The target was a putative thioesterase from Alphaproteobacteria.

Target sequence: MYPFLRMTLVLRSEARKPPLGIFDTHQRSMLCLPSDADMFWEMNNGRILTFYDLGRVGLAQRTGLMRMLKAKGWGLVVAGSSVRYRARVRPFQRFDLRTRLLGWDARFIYLEQAMWRGDTACNHALLRNGVTERGRLVATDRVADAMGLSQVSPPLPNWVTRWTDADTARPWPPEV

Starting minibinder (71 residues): DNEEIFDFVMFYFRNQLMNAEHGVALDDDDADGAVSEEALAALDKKSRKLFRPLAKEISAILGEDYLHRFQ

Structure prediction before any mutation:
Amino acid sequence: MYPFLRMTLVLRSEARKPPLGIFDTHQRSMLCLPSDADMFWEMNNGRILTFYDLGRVGLAQRTGLMRMLKAKGWGLVVAGSSVRYRARVRPFQRFDLRTRLLGWDARFIYLEQAMWRGDTACNHALLRNGVTERGRLVATDRVADAMGLSQVSPPLPNWVTRWTDADTARPWPPEV
Amino acid sequence: DNEEIFDFVMFYFRNQLMNAEHGVALDDDDADGAVSEEALAALDKKSRKLFRPLAKEISAILGEDYLHRFQ
């Protein structure tokens, strides 16, 4: 609804928190507002993805990724995602938004994100992201170098590699 | 700190505009997918015009006038 304002407030709040290592889990407690709800009085799937954006921005700020991207003139894109929805988040419920870097392949960076209400996981997602320069992907070994990281990724979990394998079989352009 | 936040928000949305107008080439070897210098200059000019009201709102939230940085 007003992503610029919420993003600015998130960044201001996160700036007061300690730096994170690139592999640390970012966590932010957030409140679902009536403006975040749909006609069924629950946060809909699209709004969940919007909150996920805020989590990745917070992680990028606290790890120094955001500063590096700006210095290089590099952007970020979401190239794909897979989301599991198990429980609702409703107005006036607090939830923890958690975001963690899983690793990368030659082209893409993979994160997992989830919303938790106490001990209840409400949703969980794989986010496939690309770093871009002038509309083209920046190879992830260059991204790792710019961050002062080893070019060797942590091993991606099997559930991620099975997803990426299945995605290579999906036709493009779509048959519809 | 607030200055950096302002710069980042404006940079973030400038990149969102670029992606919306020009797309992103996801193929490793597609040099023809790169955005030209002329297109980048036009994008930057359009971005300054479109996002000036946003820049005012963000400056107000941060409590300082950062509009001079968005020229």
């Amino acid at each position: 609804m007003y992503p610029f304002l919420r993003m600015t407030l998130v960044l201001r709040s996160e700036a007061r928190k300690p730096p994170l290592g690139i592999f640390d889990t970012h966590q932010r407690s957030m409140l679902c507002l009536p403006s975040d709800a749909d006609m069924f009085w629950e946060m809909n799937n699209g709004r969940i993805l919007t909150f996920y954006d805020l989590g990745r921005v917070g992680l990028a700020q606290r790890t120094g990724l955001m500063r590096m991207l700006k210095a290089k003139g590099w952007g970020l894109v979401v190239a794909g995602s897979s989301v599991r929805y198990r429980a609702r988040v409703r107005p006036f419920q607090r939830f923890d938004l958690r975001t963690r870097l899983l690793g990368w392949d030659a082209r893409f960076i993979y994160l997992e994100q989830a919303m938790w209400r106490g001990d209840t996981a409400c949703n969980h997602a794989l986010l496939r992201n690309g770093v871009t320069e002038r509309g083209r992907l920046v190879a992830t070994d260059r991204v790792a170098d710019a961050m002062g990281l080893s070019q060797v990724s942590p091993p991606l979990p099997n559930w991620v590699t099975r997803w990426t394998d299945a995605d290579t079989a999906r036709p493009w352009p779509p048959e519809v | 700190d607030n200055e950096e936040i302002f710069d980042f928000v404006m940079f973030y949305f400038r990149n969102q505009l670029m992606n919306a107008e020009h797309g992103v080439a996801l193929d490793d070897d597609d040099a023809d997918g790169a955005v030209s210098e002329e297109a980048l200059a036009a994008l930057d000019k359009k971005s300054r015009k479109l996002f000036r009201p946003l820049a005012k709102e963000i400056s107000a939230i941060l409590g300082e006038d950062y509009l001079h940085r968005f020229q």

All structures and binding effects described here were predicted by computation, and none was measured.

The D30A variant was predicted to bind about as well as the template, meaning the best design so far, which here was the starting sequence. Binder loop residue D30 had only grazed target R136, and alanine made no lasting contact. The acidic group therefore seemed to contribute little, and the mutation was not kept.

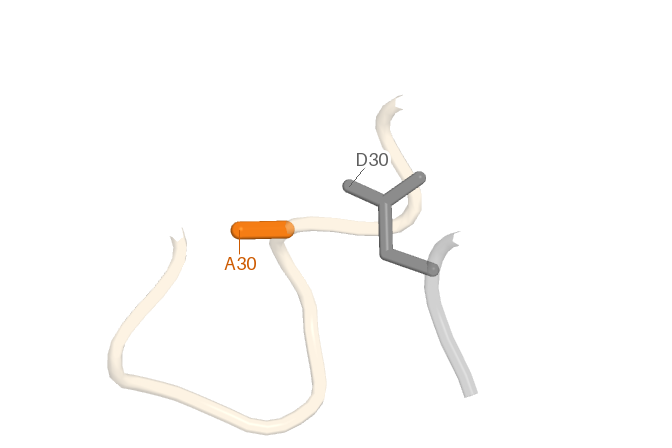
The D30A site with the old binder laid onto the new pose, the old side chain in gray and the new in orange; target residues, blue in close-ups, are too distant to be drawn. Only one of the repeated predictions is pictured each time, with dashes for its possible hydrogen bonds; only those that persist from model to model count as bonds in the text.

Following D1I, F13G and V35Y, the modelled complex showed impaired binding. In binder helix 1, F13 had rested against target F4 and M7, whereas glycine scarcely reached F4. Binder position 1 stayed marginally in touch with target A15, and Y35 in the loop kept the backbone hydrogen bond and packing with target R134 while adding G135. Losing the aromatic ring at position 13 was a plausible cause, although it was not tested alone. New interactions elsewhere, including a salt bridge from binder D7 to target K70, did not compensate, and the template was retained.

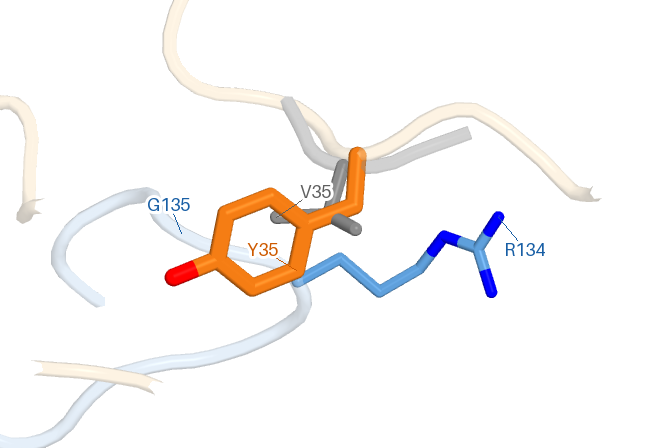
V35Y with target R134 and G135.

In our calculations, I61L was predicted to leave binding essentially unchanged. This helix 2 position traded packing against target L5 for T8 and L9 and preserved its backbone hydrogen bond to target R12, while binder Y12 gained contact with target V57. Either aliphatic side chain apparently suited this stretch of target helix, and the template kept isoleucine.

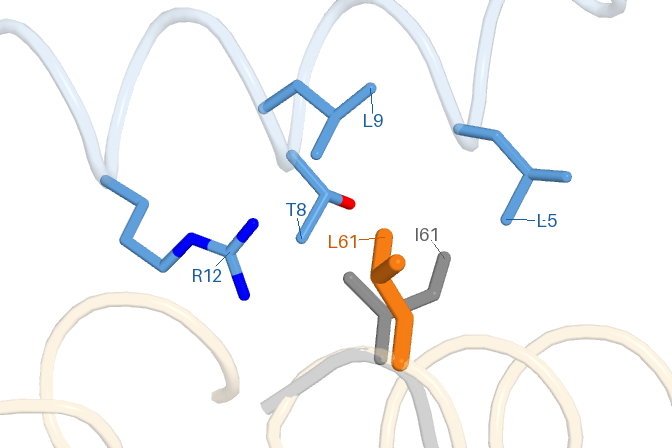
I61L with target L5, T8, L9 and R12.

In predicted binding, D1G, L54Y and I61W together left the candidate on par with the template. Glycine gave up a faint contact with target A15. In helix 2, Y54 lay against target F4 as leucine had, and W61 still met target L5 but lacked the backbone hydrogen bond to R12. This face seemed able to accommodate larger aromatic residues with no net benefit, and none of the mutations was carried forward.

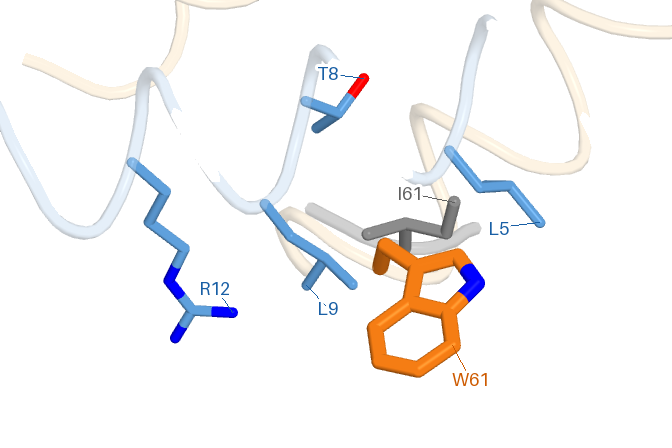
I61W with target L5, T8, L9 and R12.

Introduced into the template, L26A produced no net change in computed binding. Shortening this loop side chain removed its packing with target F108 and L137, but its backbone hydrogen bond to target R107 survived. Binder N15 gained a hydrogen bond to the backbone of target L76, and binder V24 reached target V77. Either the leucine contributed little or such adjustments offset its loss. The template was unchanged.

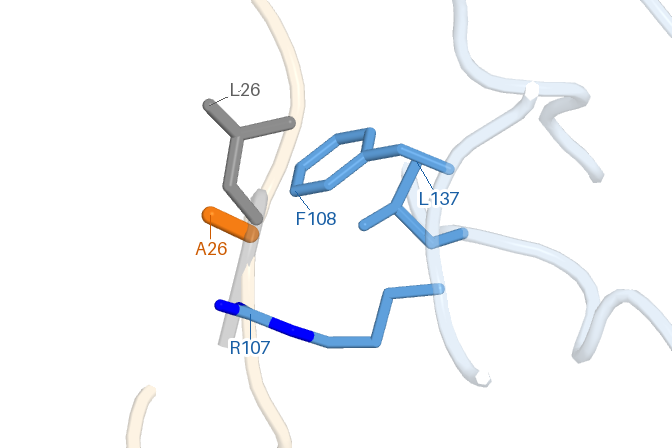
L26A with target R107, F108 and L137.

The next candidate carried E57Q, and the predicted outcome was no appreciable change in binding. Glutamate and glutamine at this helix 2 position both merely brushed target L5, suggesting that the negative charge mattered little there. The mutation was not adopted.

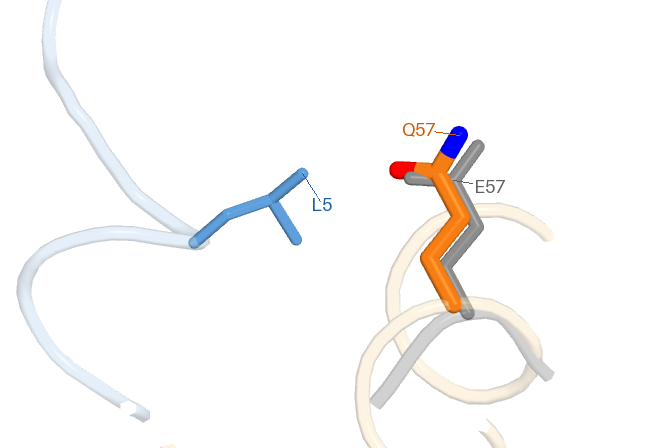
E57Q with target L5.

The variant combining I5W, N15F and L26E was predicted to be a far weaker binder than the template. Beforehand, helix 1 residues I5 and N15 had lain against the target, the former at L11 and R12 and the latter at G75, while loop residue L26 had covered target F108 and L137. The candidate could not be placed reliably on the target, so its contacts could not be interpreted. Bulky rings might have crowded helix 1, or a carboxylate might have been unfavorable beside hydrophobic residues, but no single mutation could be blamed. All three were discarded.

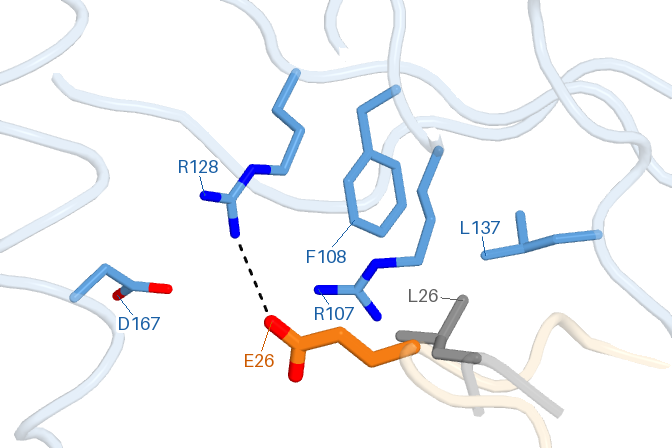
L26E with target R107, F108, R128, L137 and D167.

Following L54V, the complex showed much the same predicted binding. The smaller valine in helix 2 still reached target F4, as leucine and tyrosine had, which suggested a contact tolerant of side-chain size. The template kept leucine.

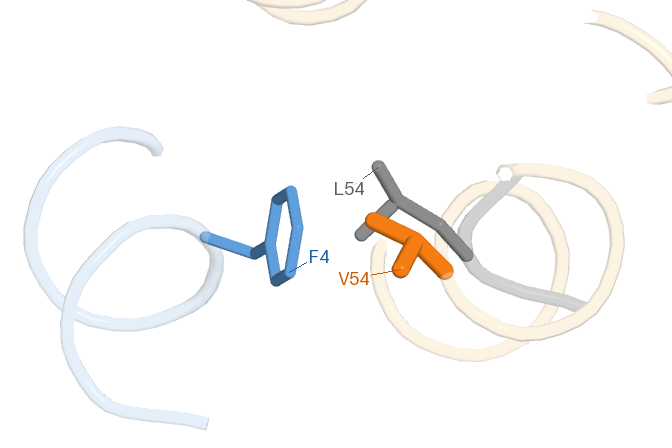
L54V with target F4.

D28P was predicted to leave binding about where it was. Aspartate at this loop position had no persistent partner on the target, whereas proline settled against target R107, L137 and A139. Binder A25 also gained a backbone hydrogen bond with target L137. The contacts did not explain why these additions brought no benefit, and the candidate was set aside.

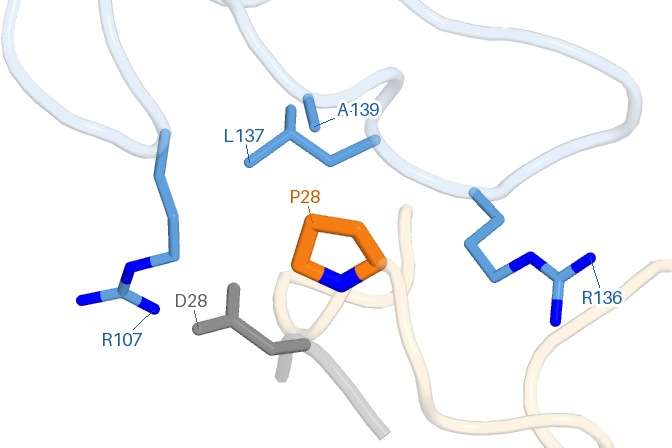
D28P with target R107, R136, L137 and A139.

In terms of modelled binding, D30W made the binder neither superior nor inferior to the template. Like alanine before it, tryptophan lost the glancing contact with target R136 and found no stable replacement. Position 30 thus appeared to lie outside the working interface, and it remained aspartate.

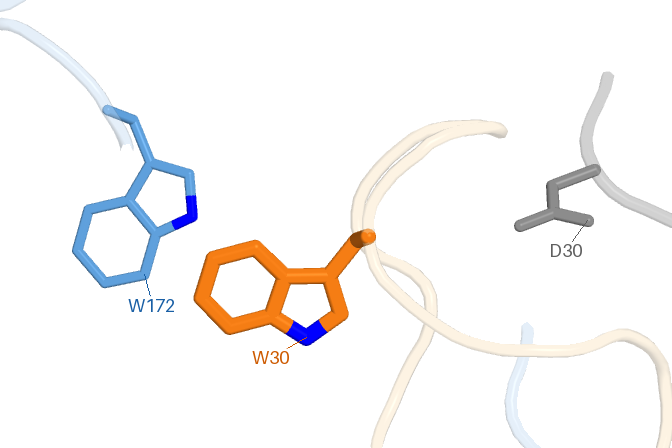
D30W with target W172, the old binder being laid onto the new pose.

Introduced into the template, F8L produced a large gain in predicted binding. Leucine in helix 1 sat against target M66 just as phenylalanine had, and the differences arose around it. Binder V9 and Y12 gained packing with target F4, and Y12 also met V57. Meanwhile binder D7, F11 and F13 lost contact with target K70, G73 and M7, respectively. The smaller side chain may have allowed helix 1 to settle more favorably toward target F4. The V57 contact was unlikely to be sufficient, since it had also appeared in several neutral candidates. This candidate became the template.

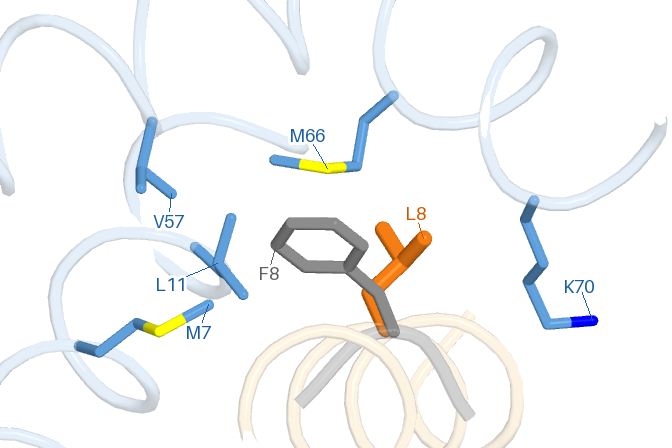
F8L with target M7, L11, V57, M66 and K70.

Three mutations were then made to the new template: F11W, L17M and E57V. The predicted outcome was a steep decline in binding. In helix 1, W11 kept the contacts of phenylalanine with target L69 and K70, added M66 and formed a hydrogen bond to the backbone of W74. Position 17 engaged the target with neither side chain, and V57 in binder helix 2 lost the packing that glutamate made with target L5 in this template. Binder V9, Y12 and Q16 all lost their packing with target F4. The larger indole might have shifted helix 1 away from that residue, although its effect could not be separated from those of the other mutations. The F8L template was retained.

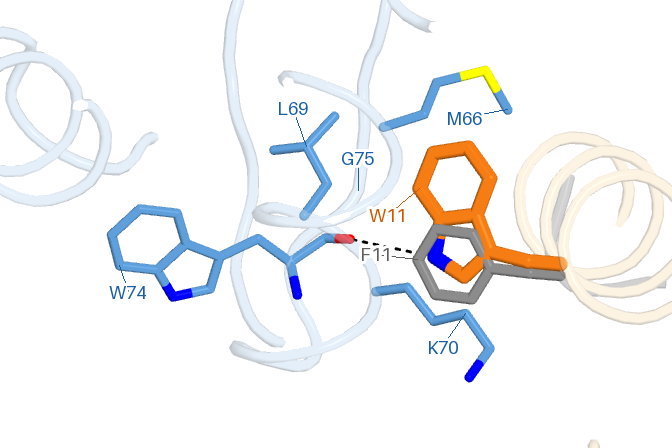
F11W with target M66, L69, K70, W74 and G75.

The variant carrying L8F, Y12R and L50E was predicted to be a stronger binder than the template. Y12 in helix 1 had contacted target F4, M7 and V57, whereas arginine lay along target M7 and M66 and formed a salt bridge with D53. Arginine plausibly suited this site because its aliphatic stem can pack among methionines while its charged tip reaches a carboxylate. The restored F8 now met target L11, R67 and K70 as well as M66, and position 50 in helix 2 had no stable target contact before or after. Binder N15 and N19 lost their hydrogen bonds to the backbone of target L76. No mutation was isolated, but an improvement that included the reversal of F8L suggested that the preferred residue at position 8 might depend on its neighbors. All three mutations entered the template.

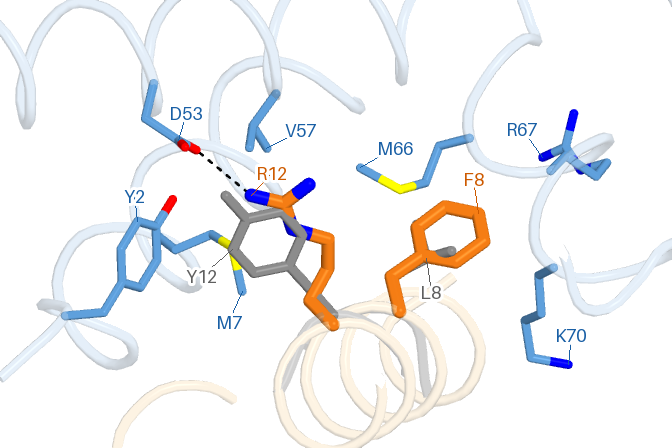
Y12R and L8F with target Y2, M7, D53, V57, M66, R67 and K70.

Following M18L, E37P and E57S, the complex showed severely impaired binding in the prediction. Binder M18 in helix 1 had leaned on target R134, and E37 in helix 2 had formed a salt bridge with the same arginine. Neither replacement maintained a target contact. S57 only skimmed target L5, against which glutamate had packed, and binder F8 lost target L11. A looser hold on R134 was a reasonable explanation, and proline might also have altered the helix 2 backbone, but the individual contributions were unresolved. The candidate was rejected.

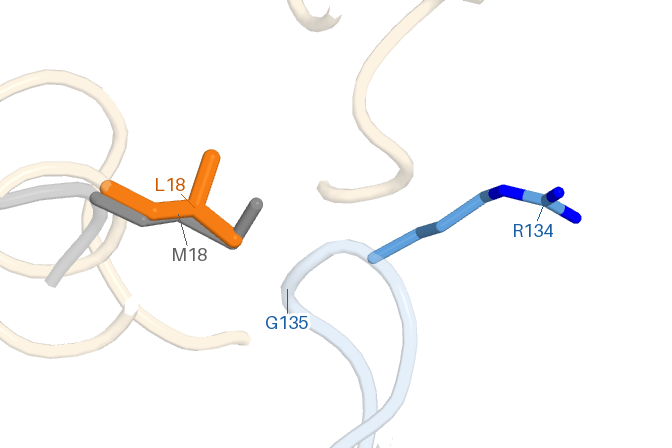
M18L with target R134 and G135.

In our calculations, I58H was predicted to weaken binding greatly. Isoleucine in helix 2 had been only lightly in touch with target L5 and T8. Histidine pressed against target F4, L5 and T8 and formed hydrogen bonds to T8 and the F4 backbone, yet binder V9 and L54 both lost their packing with F4. The polar ring may have intruded into a hydrophobic cluster, making its own contacts at the expense of more useful ones. The template kept isoleucine.

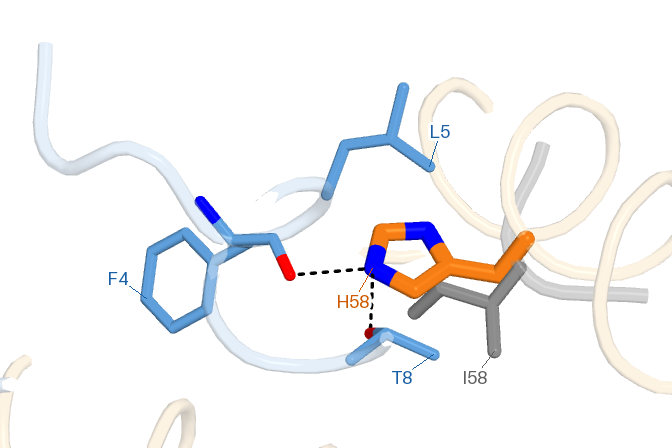
I58H with target F4, L5 and T8.

The best design overall was the candidate produced by L8F, Y12R and L50E. Because position 8 had reverted, it differed from the start only by Y12R and L50E. It was predicted to bind far better than the starting design, and its interface was modelled with confidence.

Final sequence: DNEEIFDFVMFRFRNQLMNAEHGVALDDDDADGAVSEEALAALDKKSRKEFRPLAKEISAILGEDYLHRFQ

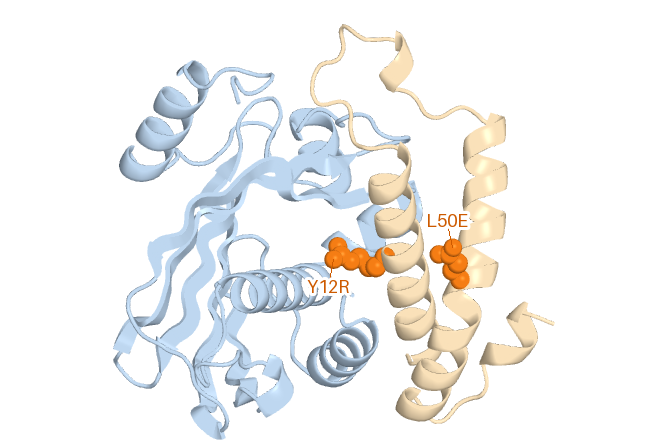
The whole final complex, with the target in pale blue, the binder in pale orange and the side chains that differ from the start (Y12R and L50E) as orange spheres.

Taken together, the predictions favored a binder that presented a largely hydrophobic helix 1 to the target, with I5 on target L11 and R12, V9 and F13 around target F4, and F11 on target L69, K70 and G73. Position 8 faced target M66 with a hydrophobic side chain: leucine was preferred alongside binder Y12, while the best design paired phenylalanine with an arginine at position 12 that reached target D53. Helix 2 covered target F4, L5, T8 and L9 with the aliphatic residues L54, I61 and L62. Acidic binder residues E4, D27 and E37 paired with target R67, R107 and R134, respectively, and binder M18, V35 and L40 surrounded R134. The loop added backbone hydrogen bonds through A25, L26 and V35.

Single mutations at binder positions 26, 28, 30, 54, 57 and 61 were tolerated without predicted gain. The predictions disfavored histidine at position 58 and, less certainly because they were tested only in combinations, glycine at 13, bulkier aromatics at 5, 11 and 15, and removal of the side chains that held target R134. Preserving the packing around target F4 and R134 appeared to matter more than adding new contacts.